# An antibody against an acidic, partly hydrophobic face of acyl carrier protein

A surface that mixes hydrocarbon with charge poses a problem of balance. Its nonpolar side chains gain from being covered, but any carboxylate or backbone group buried with them loses water and needs a new partner. The acyl carrier protein from Ignavibacteriota presents such a surface to an antibody Fv. The structures and the consequences of each substitution described here are inferred by computation, not measured.

Target sequence: MSEQKYSDLIRNFIVDNFLFGDDSQLKNDTPLFEKGIIDSTGVLELVSFIEENYKITILDDELVQDNFSSISSIEKFLQNKLNNKNS

Starting Fv: VH: EVQLVQSGAEVKKPGSSVKVSCKASGGIFSHYAISWVRQAPGQGLEWMGGILLFIIKTNYAQKFQGRVTITADESTSTAYMELSSLRSEDTAVYYCARYPIFDRRPPYGSASWGQGTLVTVSS VL: NFMLTQPHSVSESPGKTVTISCTRSSGSIKNLLVYWYQQRPGSAPTTVIYRNDKRPSGVPDRFSGSIDSSSNSASLTISGLKTEDEADYYCQSLDLSIFYVVFGGGTKLTVL

Predicted starting complex, target first:
């Protein structure tokens, strides 16, 4: 799956659930926690969305801020995770 | 298994500050929140404030706003509470408590409490 | 903000059932997670109920927690009361979205 396709799904989830449909200030490198876009309950919602939609299990040691700090970080994590699953 | 070990008892003069540490073991440090709670002699439990470790966000009870500072050091798995401008009514046992912030898989974990740190403020 | 009100004291005989209430003064109790703590003299609190109705490992099933939206309250129920249950009991609310905590005033349980 292309990197851009993962971005589109993750972006749409963030916009719909945390930005009330307003994507005007959201870039792929926007710091989601520092900007207050995602809080602790939002992280759980995002993780559940990813696990359900990509049929993966995010391990406790993978659930760290660096993997979820931006759309780009989430993409990179997800690409690596899906490549290992397919192996 | 979760364990919280706090720094030892302190005797302080009015107007000074105290900094209490709370070292956590077990689990992934950033997956928790840390509360600071005090109990004056013969009194109930009183929340002072806390920190969400995943997003590094603090919140404080209104009564303590401006006098309490809560910090954490992930590299040592230690949280800190500093209370300034101490008065005699700040004499209390100070507890840290740890809460899982992710409730999606076992063990979901209940709150765990430190052993308490007695801080005595007297001349 | 709001307060959590508990009865100051309750007493009951061994083998009987006691219920300790925890009433939210404003806003809905359903918007919060409720914890219950037991504290014996000279000791740190220990958790007997977390997240409204869940028991930690090692807590007997005679301890149960519940939420009643109509009375805007949480309750701790202890059945089959034992003398070892004599302690102070605190309810606590948790708003996890902002990490904000409120404690009830505590209830002294006497087992006679």
């Amino acid at each position: 799956m292309s990197e851009q396709k993962y971005s589109d799904l993750i972006r749409n989830f963030i916009v719909d659930n945390f930005l009330f449909g307003d994507d005007s200030q959201l870039k792929n490198d926007t710091p989601l926690f520092e900007k207050g876009i995602i809080d602790s309950t939002g992280v759980l919602e995002l993780v559940s969305f990813i696990e359900e939609n990509y049929k993966i299990t995010i391990l406790d040691d993978e659930l760290v801020q660096d993997n979820f700090s931006s759309i780009s970080s989430i993409e990179k994590f997800l690409q690596n995770k899906l490549n290992n699953k397919n192996s | 298994e979760v364990q919280l070990v706090q720094s030892g008892a302190e005797v302080k003069k009015p107007g000074s500050s105290v900094k209490v540490s709370c070292k956590a073991s077990g689990g992934i440090f950033s997956h928790y929140a840390i509360s600071w709670v005090r109990q004056a002699p013969g009194q109930g439990l009183e929340w002072m404030g806390g920190i969400l470790l995943f997003i590094i966000k603090t919140n404080y009870a209104q009564k303590f706003q401006g006098r309490v500072t809560i910090t954490a050091d992930e590299s040592t798995s230690t949280a800190y509470m500093e209370l300034s401008s101490l008065r005699s009514e700040d004499t209390a046992v100070y507890y840290c408590a740890r809460y899982p912030i992710f409730d999606r898989r076992p063990p979901y974990g209940s709150a765990s409490w430190g052993q308490g740190t007695l801080v005595t403020v007297s001349s | 903000n709001f307060m959590l009100t508990q009865p100051h004291s309750v007493s009951e005989s061994p083998g009987k059932t006691v219920t300790i209430s925890c009433t939210r003064s404003s806003g809905s109790i359903k918007n919060l997670l409720v914890y219950w703590y037991q504290q014996r003299p000279g000791s740190a609190p220990t958790t007997v109920i977390y997240r409204n109705d869940k028991r930690p490992s090692g807590v007997p099933d005679r301890f149960s927690g519940s939420i009643d939206s109509s009375s805007n309250s949480a309750s701790l129920t202890i059945s089959g009361l034992k003398t070892e249950d004599e302690a102070d009991y605190y309810c606590q609310s948790l708003d996890l979205s902002i990490f904000y905590v409120v404690f009830g005033g505590g209830t002294k349980l006497t087992v006679l």

Antibody residues carry H: or L: for the heavy or light chain, and target residues have no prefix. Numbering is sequential along each chain. Each mutant is made from, and compared with, the best design so far, called the template.

At the start, H:F54 lies against F33, V43, L63, V64 and Q65. H:R104 and H:R105 form salt bridges with E51, and H:R105 also pairs with D60.

## CDR-H3 and the surrounding loops

The first mutant carries H:F102W, at a CDR-H3 phenylalanine that rests on V43, L44 and L63. The substitution is predicted to strengthen binding, and this mutant becomes the template. Tryptophan keeps L44 and L63 and adds a hydrogen bond to the S40 backbone. Nearby, H:R105 settles against L44 and L63, while H:R104 loses its bonds to E51 and the I58 backbone. The indole probably suits this spot because it combines a nonpolar face with an NH donor.

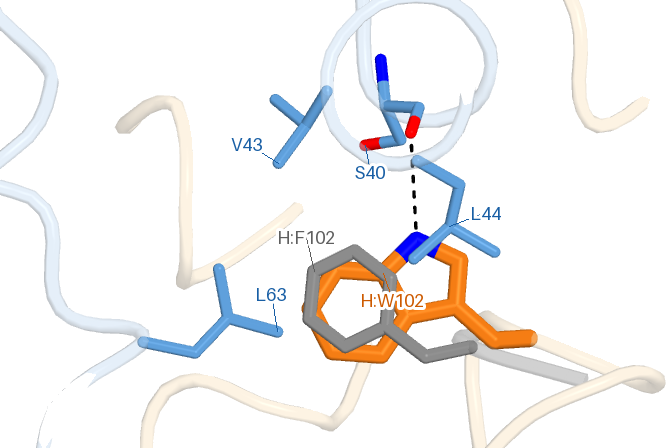
H:F102W beside S40, V43, L44 and L63, with the old side chain gray, the new one orange and target residues blue. Dashes in these pictures mark polar contacts in a single prediction; the text counts only contacts that most of the models share.

H:I56V shortens a CDR-H2 side chain that only grazes Q65. Predicted binding is essentially unchanged, and the template stays. Valine is just as peripheral, so the missing methyl group probably contributes little.

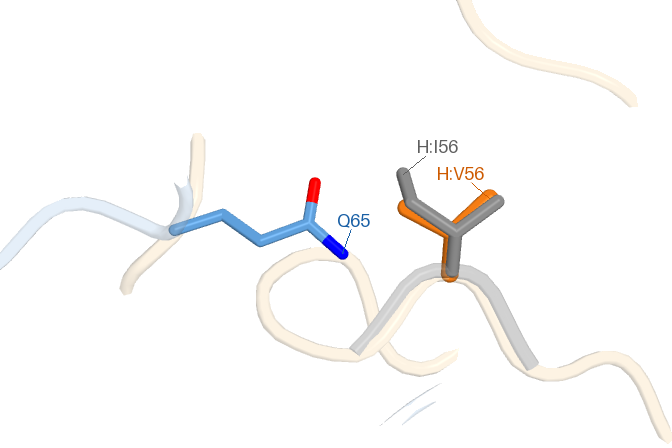
H:I56V near Q65.

The next mutant joins H:P106N, at a CDR-H3 proline that brushes D60, with L:I29F, at a CDR-L1 position without lasting target contact. The calculation favors the pair, and both are carried forward. Neither new residue steadily touches the target. Elsewhere, H:L52 meets S40, and H:W102 trades packing on L63 for S40 and V43. These shifts do not clearly explain the gain, and neither substitution can be credited alone.

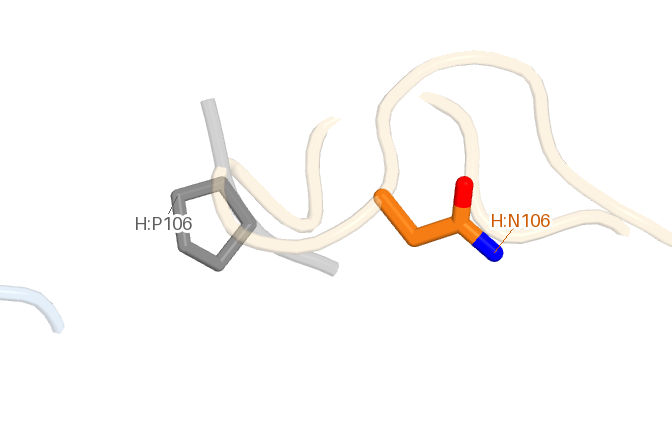
H:P106N, with the old binder laid onto the new pose.

H:I28H, H:R104M and L:S97Y come together. In the template, H:I28 of CDR-H1 touches D60, and L:S97 of CDR-L3 skims D39, S40 and T41. H:R104 lies along L44, V47 and L63 and again bonds to E51 and the I58 backbone. This mutant is strongly disfavored by the calculation and is set aside. No reliable bound arrangement emerges. Methionine cannot replace arginine's charge, which may matter, but the new rings could also be responsible.

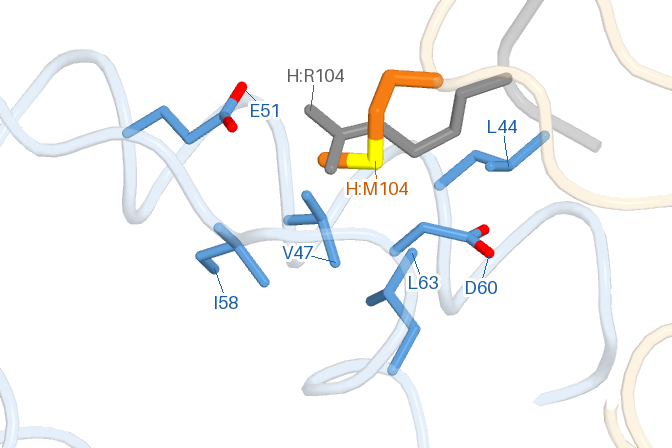
H:R104M with L44, V47, E51, I58, D60 and L63.

## The surface from S40 to L63

Another mutant combines H:I55T, H:W102F and L:S97T. H:I55 of CDR-H2 leans on F33, H:W102 bonds to the S40 backbone while covering S40, V43 and L44, and L:S97 sits at the margin. Binding is predicted to weaken, so the template is retained. H:T55 reaches F33 and Q65, L:T97 grazes D39, and H:F102 covers S40, V43, L44 and L63 without the hydrogen bond. Losing that bond is a plausible cause, consistent with the first mutant.

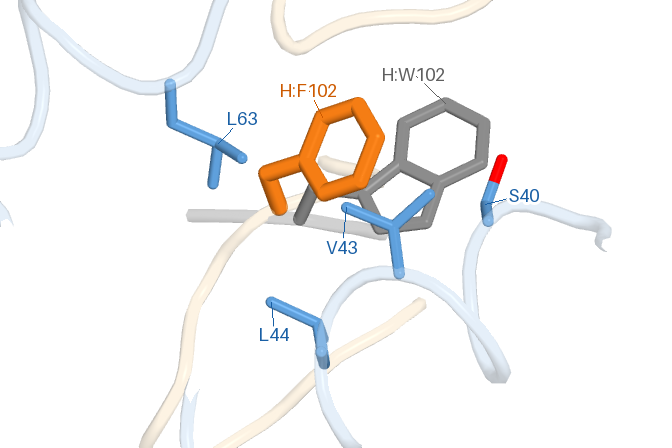
H:W102F among S40, V43, L44 and L63.

H:W102F is next paired with H:H31N. The tryptophan has the contacts just described, while the CDR-H1 histidine lies against D60 and L63 and hydrogen-bonds to the L63 backbone. The predicted weakening is large, and neither substitution is kept. Asparagine bonds to the D60 backbone instead but lacks the ring's packing. H:F102 touches S40, V43 and L63, and H:F54 loses L63. Poorer coverage around L63 may compound the loss of the indole's hydrogen bond.

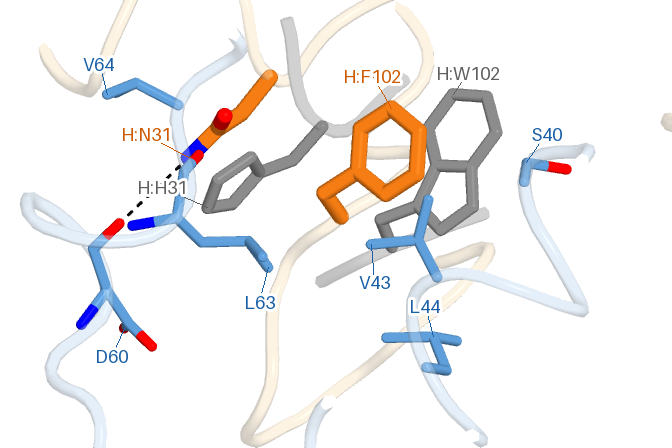
H:W102F and H:H31N with S40, V43, L44, D60, L63 and V64.

H:L52D puts a carboxylate in place of a CDR-H2 leucine that rests on S40. The calculation shows no real preference, and the template keeps leucine. Aspartate hydrogen-bonds to S40, and H:R105 takes over the E51 salt bridge from H:R104. The new bond may only repay the cost of stripping water from the carboxylate.

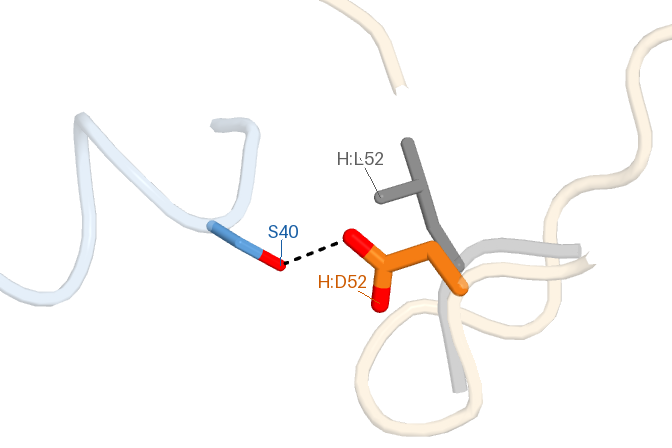
H:L52D beside S40.

## The flanks at D60 and F33

In CDR-H1, H:I28N and H:H31E replace residues that both touch D60, the histidine also holding L63. The calculation strongly disfavors this mutant, and it is dropped. It cannot be placed on the target with confidence. Repulsion between the new glutamate and D60 or D61 is a reasonable suspicion, though the asparagine's share is unknown.

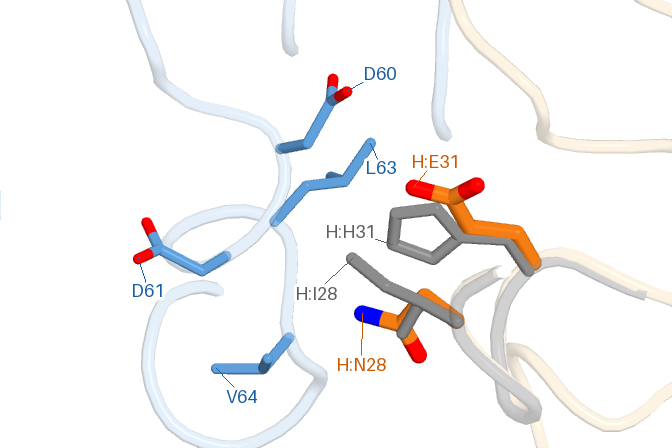
H:H31E and H:I28N near D60, D61, L63 and V64, with the mutant laid onto the earlier design's pose.

H:H31Q and H:I55N alter the histidine at D60 and L63 and the isoleucine at F33. Predicted binding falls sharply, leaving the template in place. Again the docking is uncertain. Both amides are neutral, so added charge cannot be the reason here. Loss of the ring's fit, of nonpolar cover for F33, or of both is more likely.

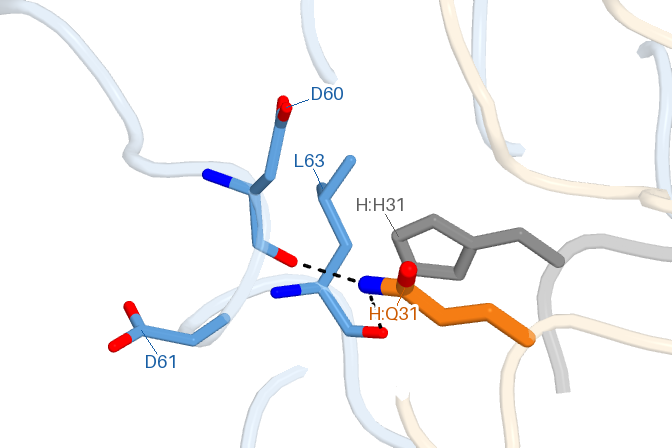
H:H31Q with D60, D61 and L63.

H:I55T now accompanies H:P107E and L:L96A. H:I55 contacts F33, H:P107 of CDR-H3 just reaches L44, and L:L96 of CDR-L3 rests on T41 while its backbone bonds to S40. The combination is predicted to weaken binding greatly and is not adopted. Threonine retains F33 and glutamate hydrogen-bonds to T41, but alanine makes no lasting contact. The lost light-chain support and an extra negative charge near an acidic target may outweigh the new bond.

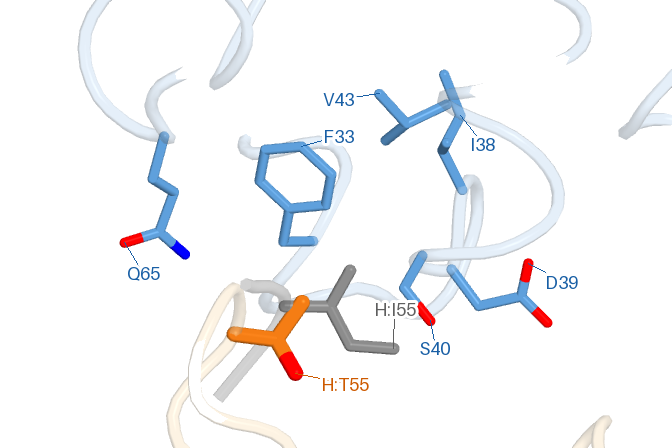
H:I55T with F33, I38, D39, S40, V43 and Q65.

Within CDR-H2, H:L52N and H:I55R replace the aliphatic contacts to S40 and F33, respectively. The pair is heavily disfavored by the calculation, and the template stands. There is no dependable model of the complex. Since H:52 tolerates the similarly sized aspartate, suspicion falls more on the long, charged arginine, although it is not tested alone.

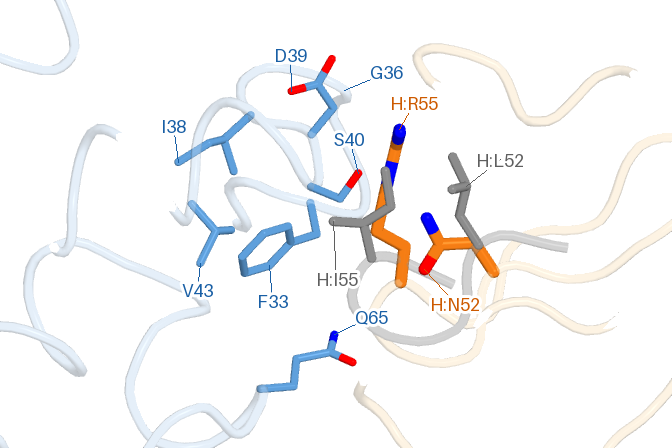
H:I55R and H:L52N with F33, G36, I38, D39, S40, V43 and Q65.

## The S40 helix and the rim of the site

The next mutant carries H:L52D, H:I101L and H:N106P. H:L52 touches S40, H:I101 of CDR-H3 grazes L44, and H:N106 has no steady partner on the target. This set is favored by the calculation and becomes the template. H:D52 hydrogen-bonds to S40, H:L101 lies against that serine, and the restored proline brushes D60. H:W102 regains L63, and H:R105 engages E51 and takes over the I58 backbone bond from H:R104. Aspartate alone makes little difference, so the gain may involve a reseating of CDR-H3, by itself or together with the new bond to S40.

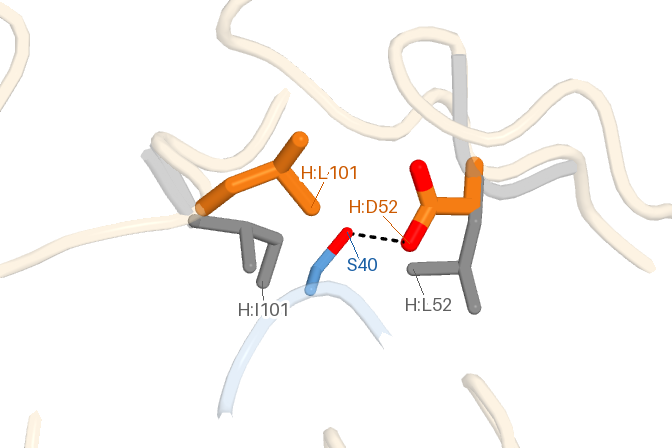
H:L52D and H:I101L around S40.

H:I55H, H:I56T and H:W102L follow. In this template H:I55 covers F33 and D39, H:I56 skims Q65, and H:W102 bonds to the S40 backbone while resting on L44 and L63. Much weaker binding is predicted, and the mutant is discarded. Histidine keeps only F33, and threonine remains marginal. Leucine touches S40, V43 and L44, but its side chain cannot donate a hydrogen bond. H:D52 and H:L101 also lose S40, and H:R105 loses its salt bridge to E51, suggesting that these contacts depend on one another.

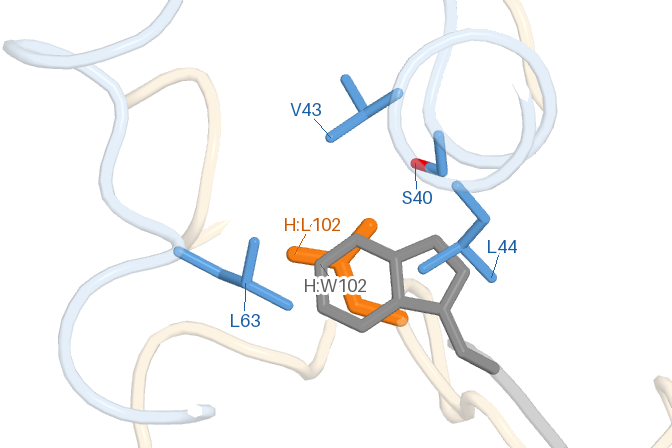
H:W102L among S40, V43, L44 and L63.

H:D52N and H:W102Y exchange side chains that both hydrogen-bond to S40. The calculation disfavors them by a wide margin, so the template is unchanged. Asparagine preserves its bond, whereas tyrosine covers S40, L44 and L63 without bonding to the backbone. H:L101 again loses S40, and H:R105 its salt bridge. Tyrosine's hydroxyl probably lies in the wrong place to mimic the indole NH, though the lost aspartate may also count.

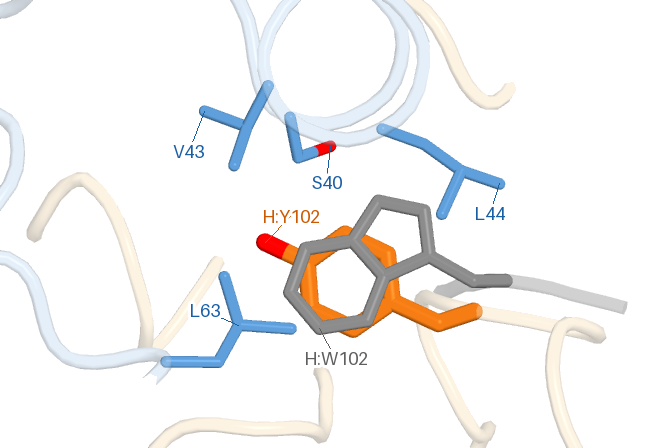
H:W102Y among S40, V43, L44 and L63.

H:I28V trims the isoleucine that touches D60. Predicted binding holds about level, and isoleucine is retained. Valine keeps the contact, and H:R104 regains its bond to the I58 backbone. Either branched side chain appears sufficient here.

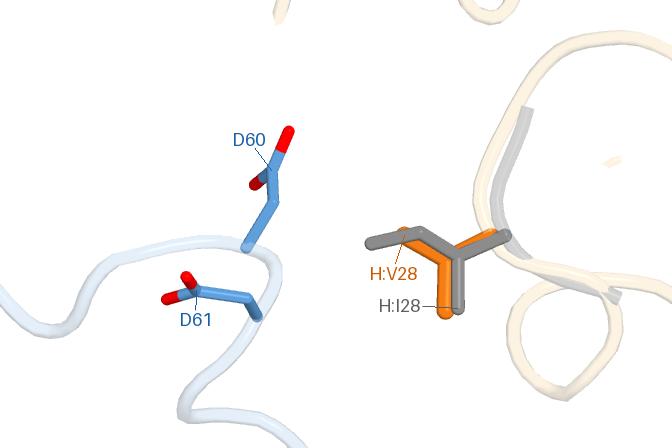
H:I28V beside D60 and D61.

## What the site asks of a binder

The best design overall carries H:L52D, H:I101L, H:F102W and L:I29F, and is predicted to bind far better than the starting Fv.

Final Fv: VH: EVQLVQSGAEVKKPGSSVKVSCKASGGIFSHYAISWVRQAPGQGLEWMGGIDLFIIKTNYAQKFQGRVTITADESTSTAYMELSSLRSEDTAVYYCARYPLWDRRPPYGSASWGQGTLVTVSS VL: NFMLTQPHSVSESPGKTVTISCTRSSGSFKNLLVYWYQQRPGSAPTTVIYRNDKRPSGVPDRFSGSIDSSSNSASLTISGLKTEDEADYYCQSLDLSIFYVVFGGGTKLTVL

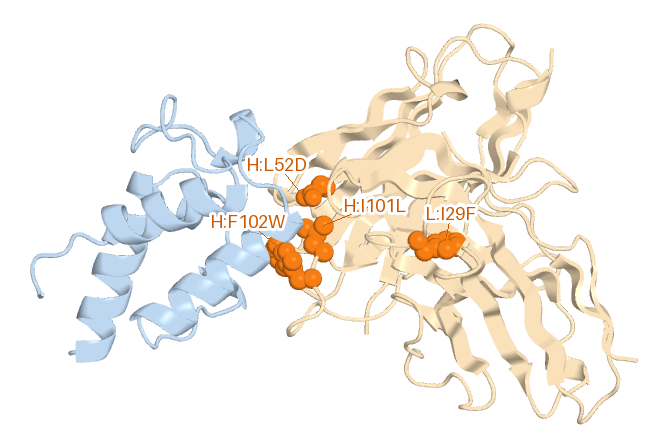
The final complex, with the target pale blue, the binder pale orange and side chains that differ from the start as orange spheres.

The predictions favor nonpolar cover supported by well-placed hydrogen bonds. The clearest preference is for tryptophan at H:102, which covers L44 and L63 while bonding to the S40 backbone, a bond that phenylalanine, leucine and tyrosine all miss. H:F54 spans the patch from F33 to Q65, and H:R105 answers E51 and the I58 backbone, though neither is varied.

Histidine at H:31 against D60 and L63, isoleucine at H:55 against F33, arginine at H:104 and leucine at L:96 appear worth keeping, with the caution that each is replaced only in combination. Around S40, aspartate at H:52 and leucine at H:101 are favored as a set with proline at H:106. H:28 and H:56 tolerate valine.

The calculations argue against giving up the indole, against combinations that put polar side chains over F33 or remove the H:31 ring, and against assuming that any new hydrogen bond is a gain.